Target, the Xanthomonas flagellar protein FlgN: MDETQALRAELKDLREMVDILMGRLNGLHQVVQQFALDRENPTEVLMRHLDDAAERSAADMLQSPLSDATRDEHLRVCREIVGFLNNARLQLQKDSGLQPPLERGLPGMK

Starting antibody Fv, numbered sequentially along each chain: VH: QVQLVQSGAEVKKPGASVKVSCKASGYLFLLLDTHWVRQAPGQGLEWIGKIDPLNGFTHFNQKFEDRATLTVDRSTSTVYMELSSLRSEDTAVYYCAKEYHISLAYWGQGTTVTVSS VL: DIQMTQSPSSLSASVGDRVTITCRTSGNVKKSLAWYQQKPGKAPKLLIYNAKKLADAVPSRFSGSGSGTDYTLTISSLQPEDFATYYCQHYYYATLTFGGGTKVEIK

In silico complex, binder last:
Amino acid sequence: MDETQALRAELKDLREMVDILMGRLNGLHQVVQQFALDRENPTEVLMRHLDDAAERSAADMLQSPLSDATRDEHLRVCREIVGFLNNARLQLQKDSGLQPPLERGLPGMK
Amino acid sequence: QVQLVQSGAEVKKPGASVKVSCKASGYLFLLLDTHWVRQAPGQGLEWIGKIDPLNGFTHFNQKFEDRATLTVDRSTSTVYMELSSLRSEDTAVYYCAKEYHISLAYWGQGTTVTVSS
Amino acid sequence: DIQMTQSPSSLSASVGDRVTITCRTSGNVKKSLAWYQQKPGKAPKLLIYNAKKLADAVPSRFSGSGSGTDYTLTISSLQPEDFATYYCQHYYYATLTFGGGTKVEIK
């Protein structure tokens, strides 16, 4: 009775952990794939391609048995890397004295 | 579900530092980024930054980058936020929160930090 | 960074009224927008994530909508316990920003 409820809660927690880890692994894999595909492309192209690929993958996951936790973590990982790439690009431009064009398709990242 | 328990209220003088703890219970401690948000009296919510508790990587609101430090103690499931060079404007309630679903799904109870001479 | 404009800053309504709060962003946040309720002396509580998904244990009278730069929180039938301040929040590209808040007062 009390132990059965505790075990069910632990199983629910473990499923949630697996869903999050799956999303993170898939997101990181997509990031690495995109780096490889765009290895000789400008950073802005890599950022756009990764953002678009992540959106497509998230849409595809809505038609699968994958949970919202998996889908959201996948998106989070990809978008975080796009954000870090943009910050690094803008800092490099600032250090060199050049200002990059504003990227209108990326919210909050200039 | 996750529960976040924060350390108690602090009173500090200008120029001092404060360190607030956030202890997580539940399985999500290591998986989900911990964010810090503050709220000055009568004001809105202000994001300070976040830490990935697995690898310690941090990212900050530019406003706090020079004064805020986030650390993690994995053995106690605790994240720490330290704010240095305190001023009266830093008087606020400081919250820790756990990210889930690209939002702040779980919140600590808040820690009041008062900076006065 | 993305600027957020939340309106109105405050409103008064009667129990049973339909209440609408809007959040406008300076750039497309691609539905990475959340809504929070905060009562005095309490931590914020997540109501809506991904623009329209209801968080656990949140009453169905709350709903979210919108896309691109325009987002809306709706309370279909205001209850006495809904007196609170409401915040929108975006979280895109590793940065997190809150709207200015909307204080909802019950007549």

All structures and binding outcomes here came from computational prediction, not measurement.

## Step 1

In a phrase, the prediction for heavy Y27K + Y100F + H101N with light K53Y was "far worse". Heavy Y27 and Y100 had hydrogen-bonded to target E16, heavy H101 to target D72, and light K53 had formed a salt bridge with target D68. Four polar links to acidic residues were thus altered at once. The variant could not be docked reliably, so no single cause could be traced.

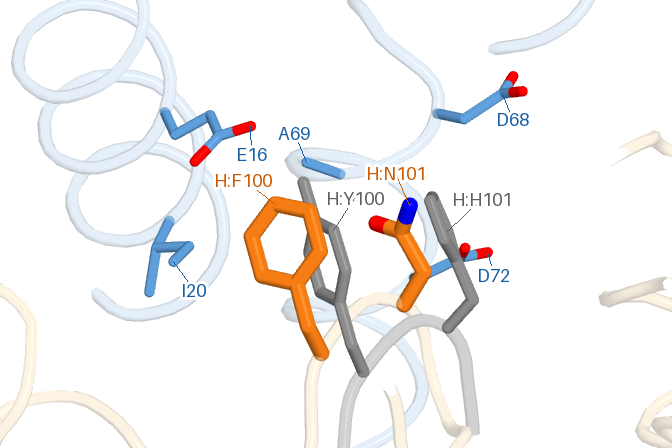
Heavy Y100F + H101N near target E16, I20, D68, A69 and D72, with old side chains gray, new ones orange and target residues blue. In every panel, a dashed line is a polar contact in that particular model; only those that persist from model to model count as bonds in the text.

## Step 2

Heavy Y27H + L31I + I102R with light Y93D weakened predicted binding. In CDR-L3, Y93 had hydrogen-bonded to target D51 and rested against V82, G83 and P107. Aspartate kept none of this, plausibly being too short and repelled by D51. In CDR-H1, H27 lost target E16 and M17, and I31 lost L21. Heavy R102 touched more of the target but brought positive charge near its R79.

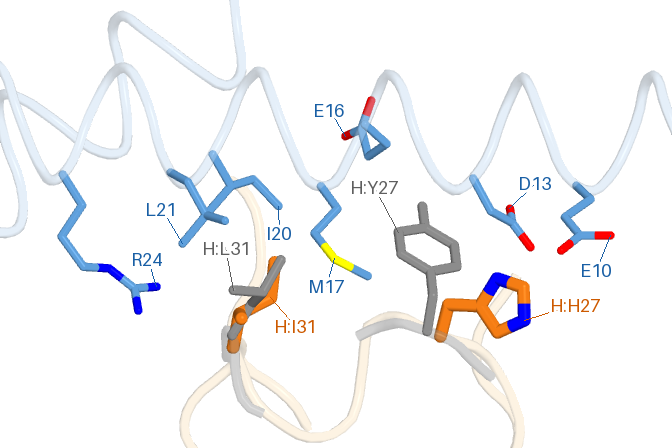
Heavy L31I + Y27H beside target E10, D13, E16, M17, I20, L21 and R24.

## Step 3

With heavy L54E + I102L and light K30R + Y91Q adopted, the target was predicted to be held more tightly. In CDR-L1, K30 had paired only with target D51. Arginine, with its broader charged group, bridged both D51 and E55 and lay against P107, which may have driven the gain. Heavy L102 added target R76 to its D72 contact, while heavy 54 and light 91 stayed out of steady contact. Although the salt bridge from heavy K50 to target E80 was lost, this variant became the baseline.

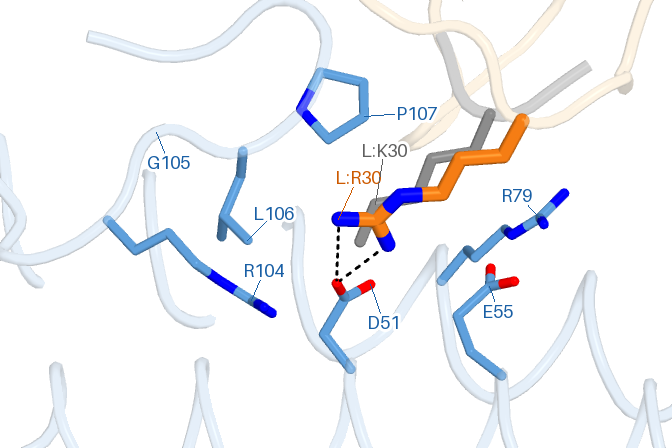
Light K30R among target D51, E55, R79, R104 and P107.

## Step 4

For heavy H101M + L102K with light N28I + K53Y, binding was expected to fall far below the baseline. No dependable pose emerged. Methionine could not replace the hydrogen bond from heavy H101 to target D72, and lysine put positive charge where heavy L102 had met target R76. As in step 1, light K53Y removed the charge that paired with target D68.

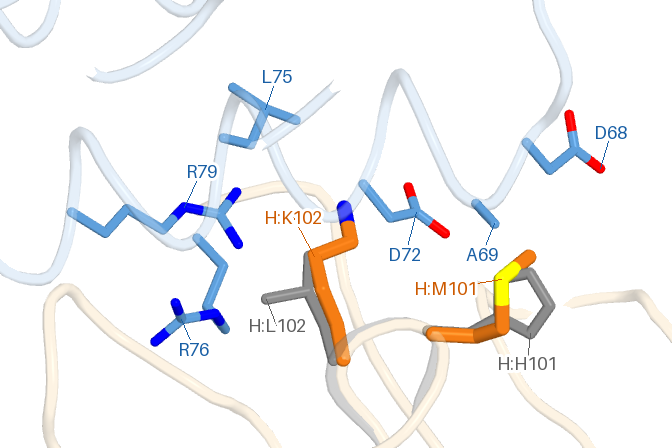
Heavy H101M + L102K near target D68, A69, D72, L75, R76 and R79.

## Step 5

Next came heavy L32P with light N50E + Y92F + Y93K, a far looser binder than the baseline by prediction. Its placement was uncertain, leaving only inference. Light N50 had hydrogen-bonded to target D72, which would tend to repel glutamate. The light tyrosines had hydrogen-bonded to target D51, E55 and R79, and Y93 had also covered a nonpolar patch poorly suited to lysine.

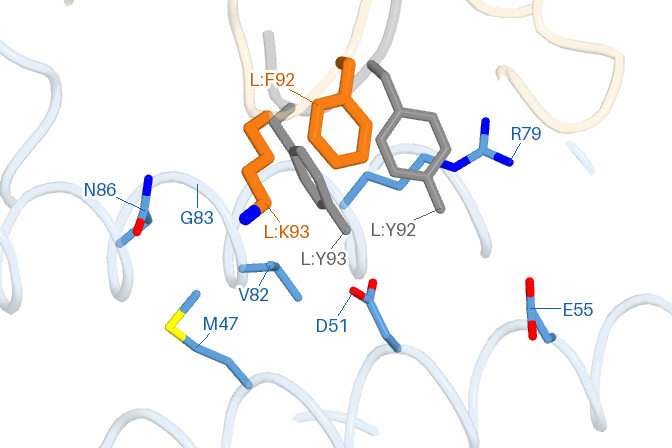
Light Y93K + Y92F near target D51, E55, R79, V82 and G83.

## Step 6

In the variant with heavy Y100K + L102F and light R30H + K31G, the modelled interaction was weakened. In CDR-H3, K100 traded packing on target I20 and A69 for a salt bridge to E16, and F102 added target L75. Light 31 had no steady contact either way. The likeliest cost was light H30, shorter and mostly uncharged, which lost the bridges to target D51 and E55.

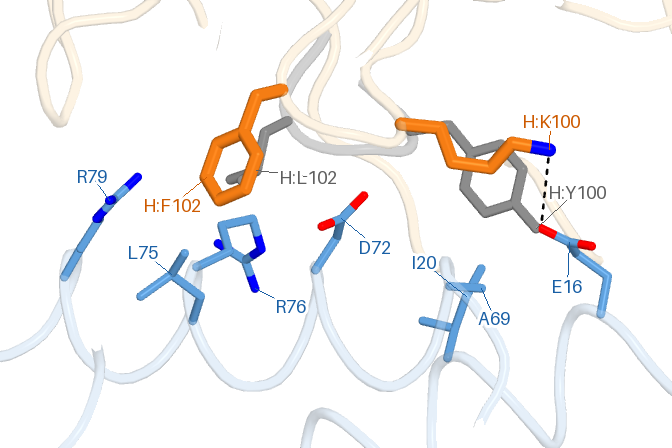
Heavy L102F + Y100K with target E16, I20, A69, D72, L75, R76 and R79.

## Step 7

The computed verdict on heavy L28Y + L31I + L102E with light R30K was "far worse". Heavy Y28 gained a hydrogen bond to target E16, and heavy I31 exchanged target L21 for I20. Heavy E102 paired with target R79, while light S32 lost its hydrogen bond to that arginine. Light K30 kept both salt bridges but left target P107. These mixed changes did not explain so large a drop.

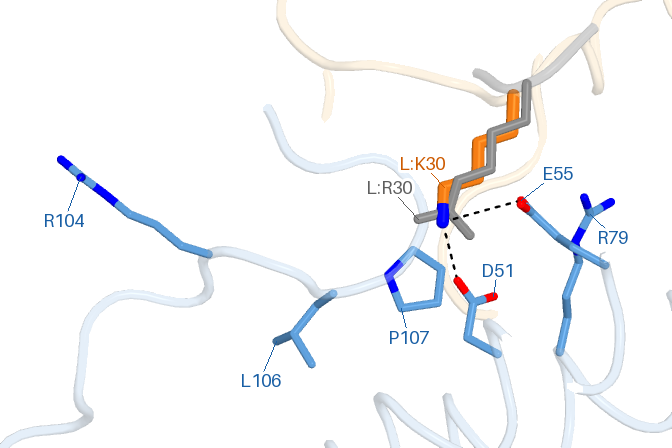
Light R30K beside target D51, E55, R79 and P107.

## Step 8

Heavy Y100F + H101N with light S32D + Y93M had little net effect on predicted binding, and the baseline stayed. Light M93 lost target D51 but kept nonpolar contact with V82 and M109. Light D32 turned a hydrogen bond to target R79 into a salt bridge, perhaps compensating. Heavy F100 still lay on target I20 and A69, and heavy N101 bonded to the A69 backbone instead of D72. Both heavy mutations from step 1 were therefore tolerable in this combination.

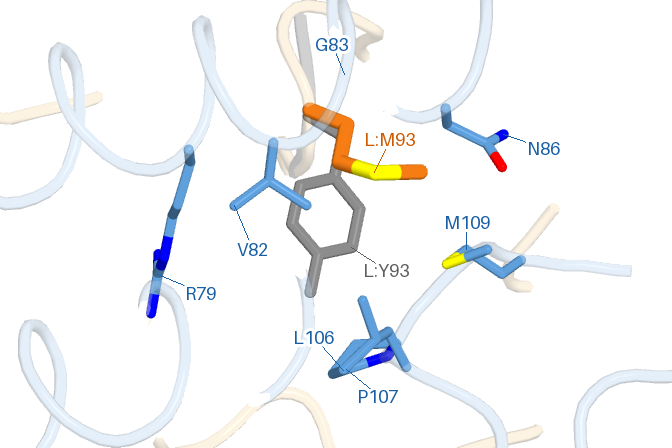
Light Y93M against target R79, V82, G83, L106, P107 and M109.

## Step 9

Had heavy E99D + Y100L + L102I and light R30K been adopted, the predicted hold on the target would have been weaker. Heavy 99 only grazed target R76 in either form. Heavy L100 lost target A69, and heavy I102 moved from target D72 to L75. Light K30 again kept its salt bridges, but both it and light Y93 lost target P107, suggesting that packing mattered alongside charge.

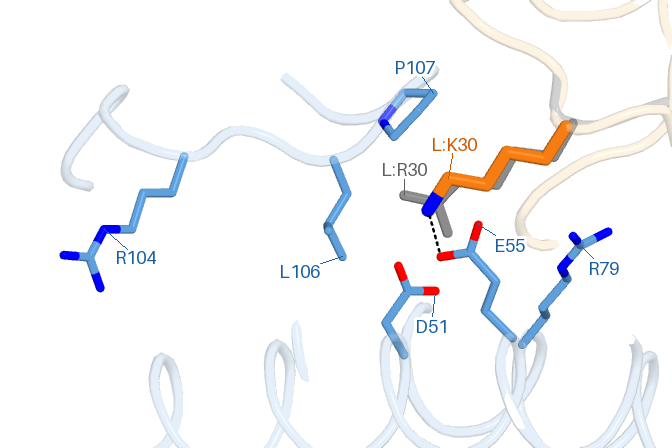
Light R30K near target D51, E55, R104 and P107.

## Step 10

With heavy L32F + E99D and light R30Y + S32Y, binding was expected to drop sharply from the baseline. The prediction settled on no trustworthy arrangement. Tyrosine at light 30 could not form salt bridges with target D51 and E55, and a ring at light 32 may have crowded the spot where serine had bonded to target R79.

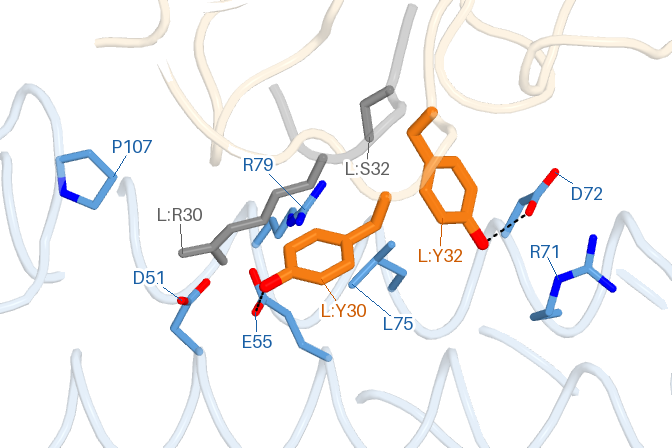
Light R30Y + S32Y near target D51, E55, D72, L75 and R79.

## Step 11

Heavy L31Y + L102I with light S32D + Y92W gave a looser predicted binder than the baseline. Both heavy positions kept their partners, and light D32 again paired with target R79. Light W92 gave up tyrosine's hydrogen bonds to target E55 and R79, bonding to the P107 backbone instead. The contacts offered no clear cause for the decline.

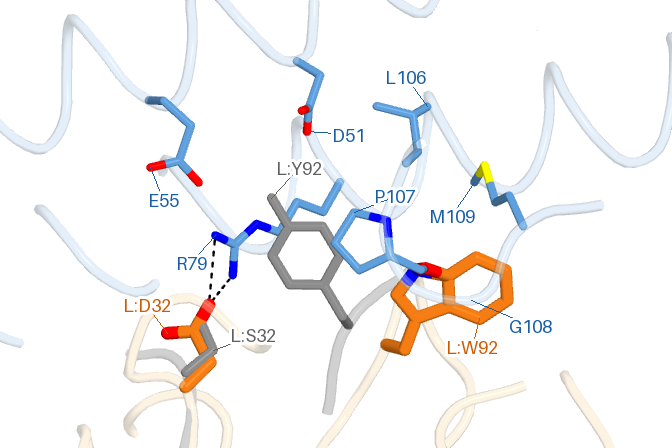
Light Y92W + S32D with target E55, R79, P107 and G108.

## Step 12

In the heavy Y27T + L31I and light R30H + N50S variant, the computed interaction was weakened. Light H30 still touched target E55 but again formed no salt bridge. Light S50 lost the hydrogen bond to target D72, and heavy T27 only brushed target M17, where tyrosine had packed. Heavy I31 exchanged M17 for I20 on the same helix. The shorter side chains probably lacked reach.

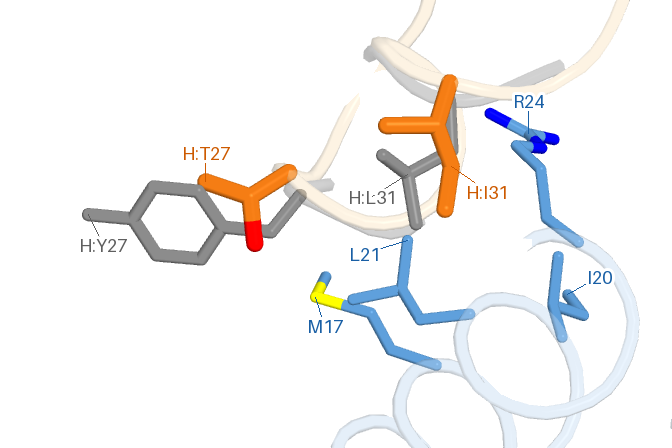
Heavy L31I + Y27T beside target M17, I20, L21 and R24.

## Step 13

Heavy L32T with light N28R + R30K + Y49P could be summed up as "far worse" in the prediction. No credible complex was obtained. Proline removed the hydrogen bond from light Y49 to target D68 and may have distorted the framework strand. Heavy L32 had scarcely touched target I20, yet all three variants replacing it lacked a reliable pose, hinting at a role in shaping CDR-H1.

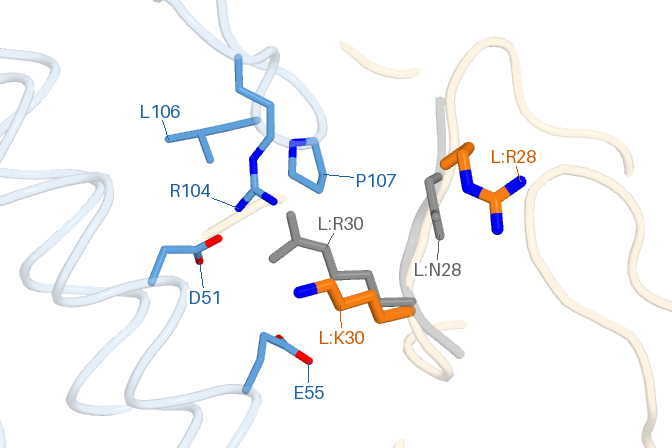
Light R30K + N28R, laid onto the earlier design's pose, near target D51, E55, R104 and P107.

## Step 14

Heavy Y100K with light K31G + Y92A + T95S improved predicted binding and became the baseline. Heavy K100 again left target I20 and A69 to pair with E16. Light A92 surrendered its hydrogen bonds to target E55 and R79, so the tyrosine was dispensable here. Light 31 and 95 made no steady contact. Y100K and K31G had also appeared in step 6, but this time light R30 was intact, which may partly explain the difference.

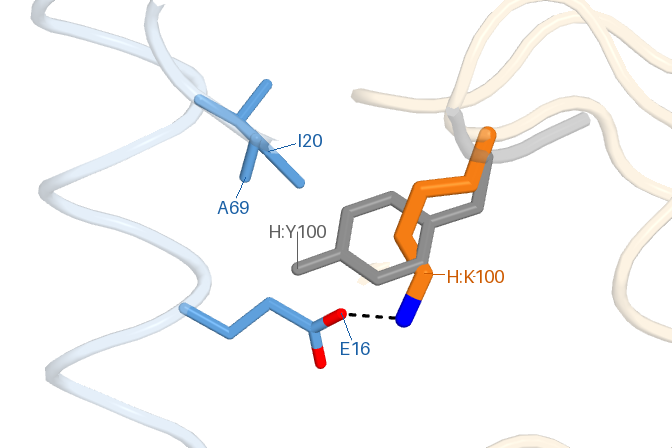
Heavy Y100K with target E16, I20 and A69.

## Step 15

With heavy L31Y + K100R and light Y49R + Y93K, the target was predicted to be held far more weakly. Heavy R100 kept the bridge to target E16, and light R49 paired with target D68 and D72, while heavy Y31 lost target L21. However, the pose shifted: light K93 merely skimmed the surface that tyrosine had covered, and light R30 lost both salt bridges. These losses apparently outweighed the new charge pairs.

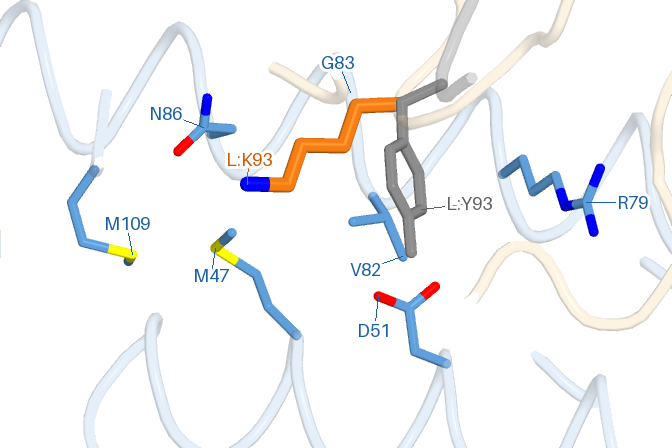
Light Y93K near target D51, R79, V82, G83 and M109.

## Final design and target preferences

The best design came from step 14 and carried heavy L54E + Y100K + I102L with light K30R + K31G + Y91Q + Y92A + T95S. It was predicted to bind far better than the start, with moderate confidence in the interface.

Final sequence: VH: QVQLVQSGAEVKKPGASVKVSCKASGYLFLLLDTHWVRQAPGQGLEWIGKIDPENGFTHFNQKFEDRATLTVDRSTSTVYMELSSLRSEDTAVYYCAKEKHLSLAYWGQGTTVTVSS VL: DIQMTQSPSSLSASVGDRVTITCRTSGNVRGSLAWYQQKPGKAPKLLIYNAKKLADAVPSRFSGSGSGTDYTLTISSLQPEDFATYYCQHQAYASLTFGGGTKVEIK

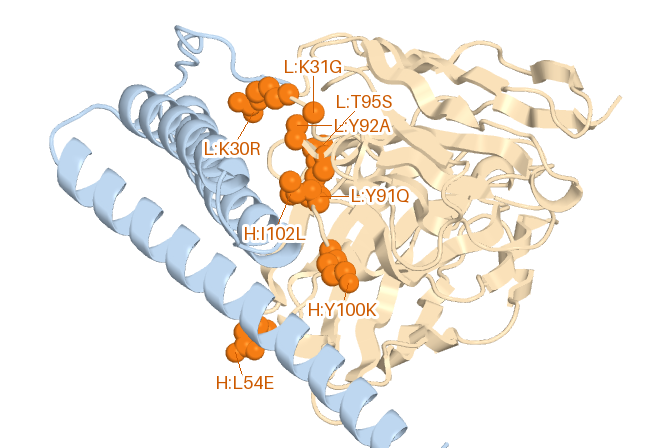
The final complex, with the target pale blue, the binder pale orange and side chains that differ from the start as orange spheres.

No mutation was tested alone, so these preferences were inferred from combinations. The predictions favored positive side chains facing the target's acids: light R30 at D51 and E55, heavy K100 at E16, and light K53 at D68. Heavy H101 and light N50 supplied hydrogen bonds to target D72, while heavy D33 and light S32 met target R76 and R79.

Nonpolar patches favored hydrophobic cover: heavy Y27, L28 and L31 around target M17 and L21, heavy L102 at L75, heavy F57 and H59 at F84, and light Y93 across V82, L106 and M109. Methionine was tolerated at light 93, and light 92 could be small.

The predictions argued against charge at light 93 or heavy 102, against replacing light R30 even with lysine, and against changing heavy L31, heavy L32 or light K53. Extra salt bridges did not by themselves ensure better predicted binding.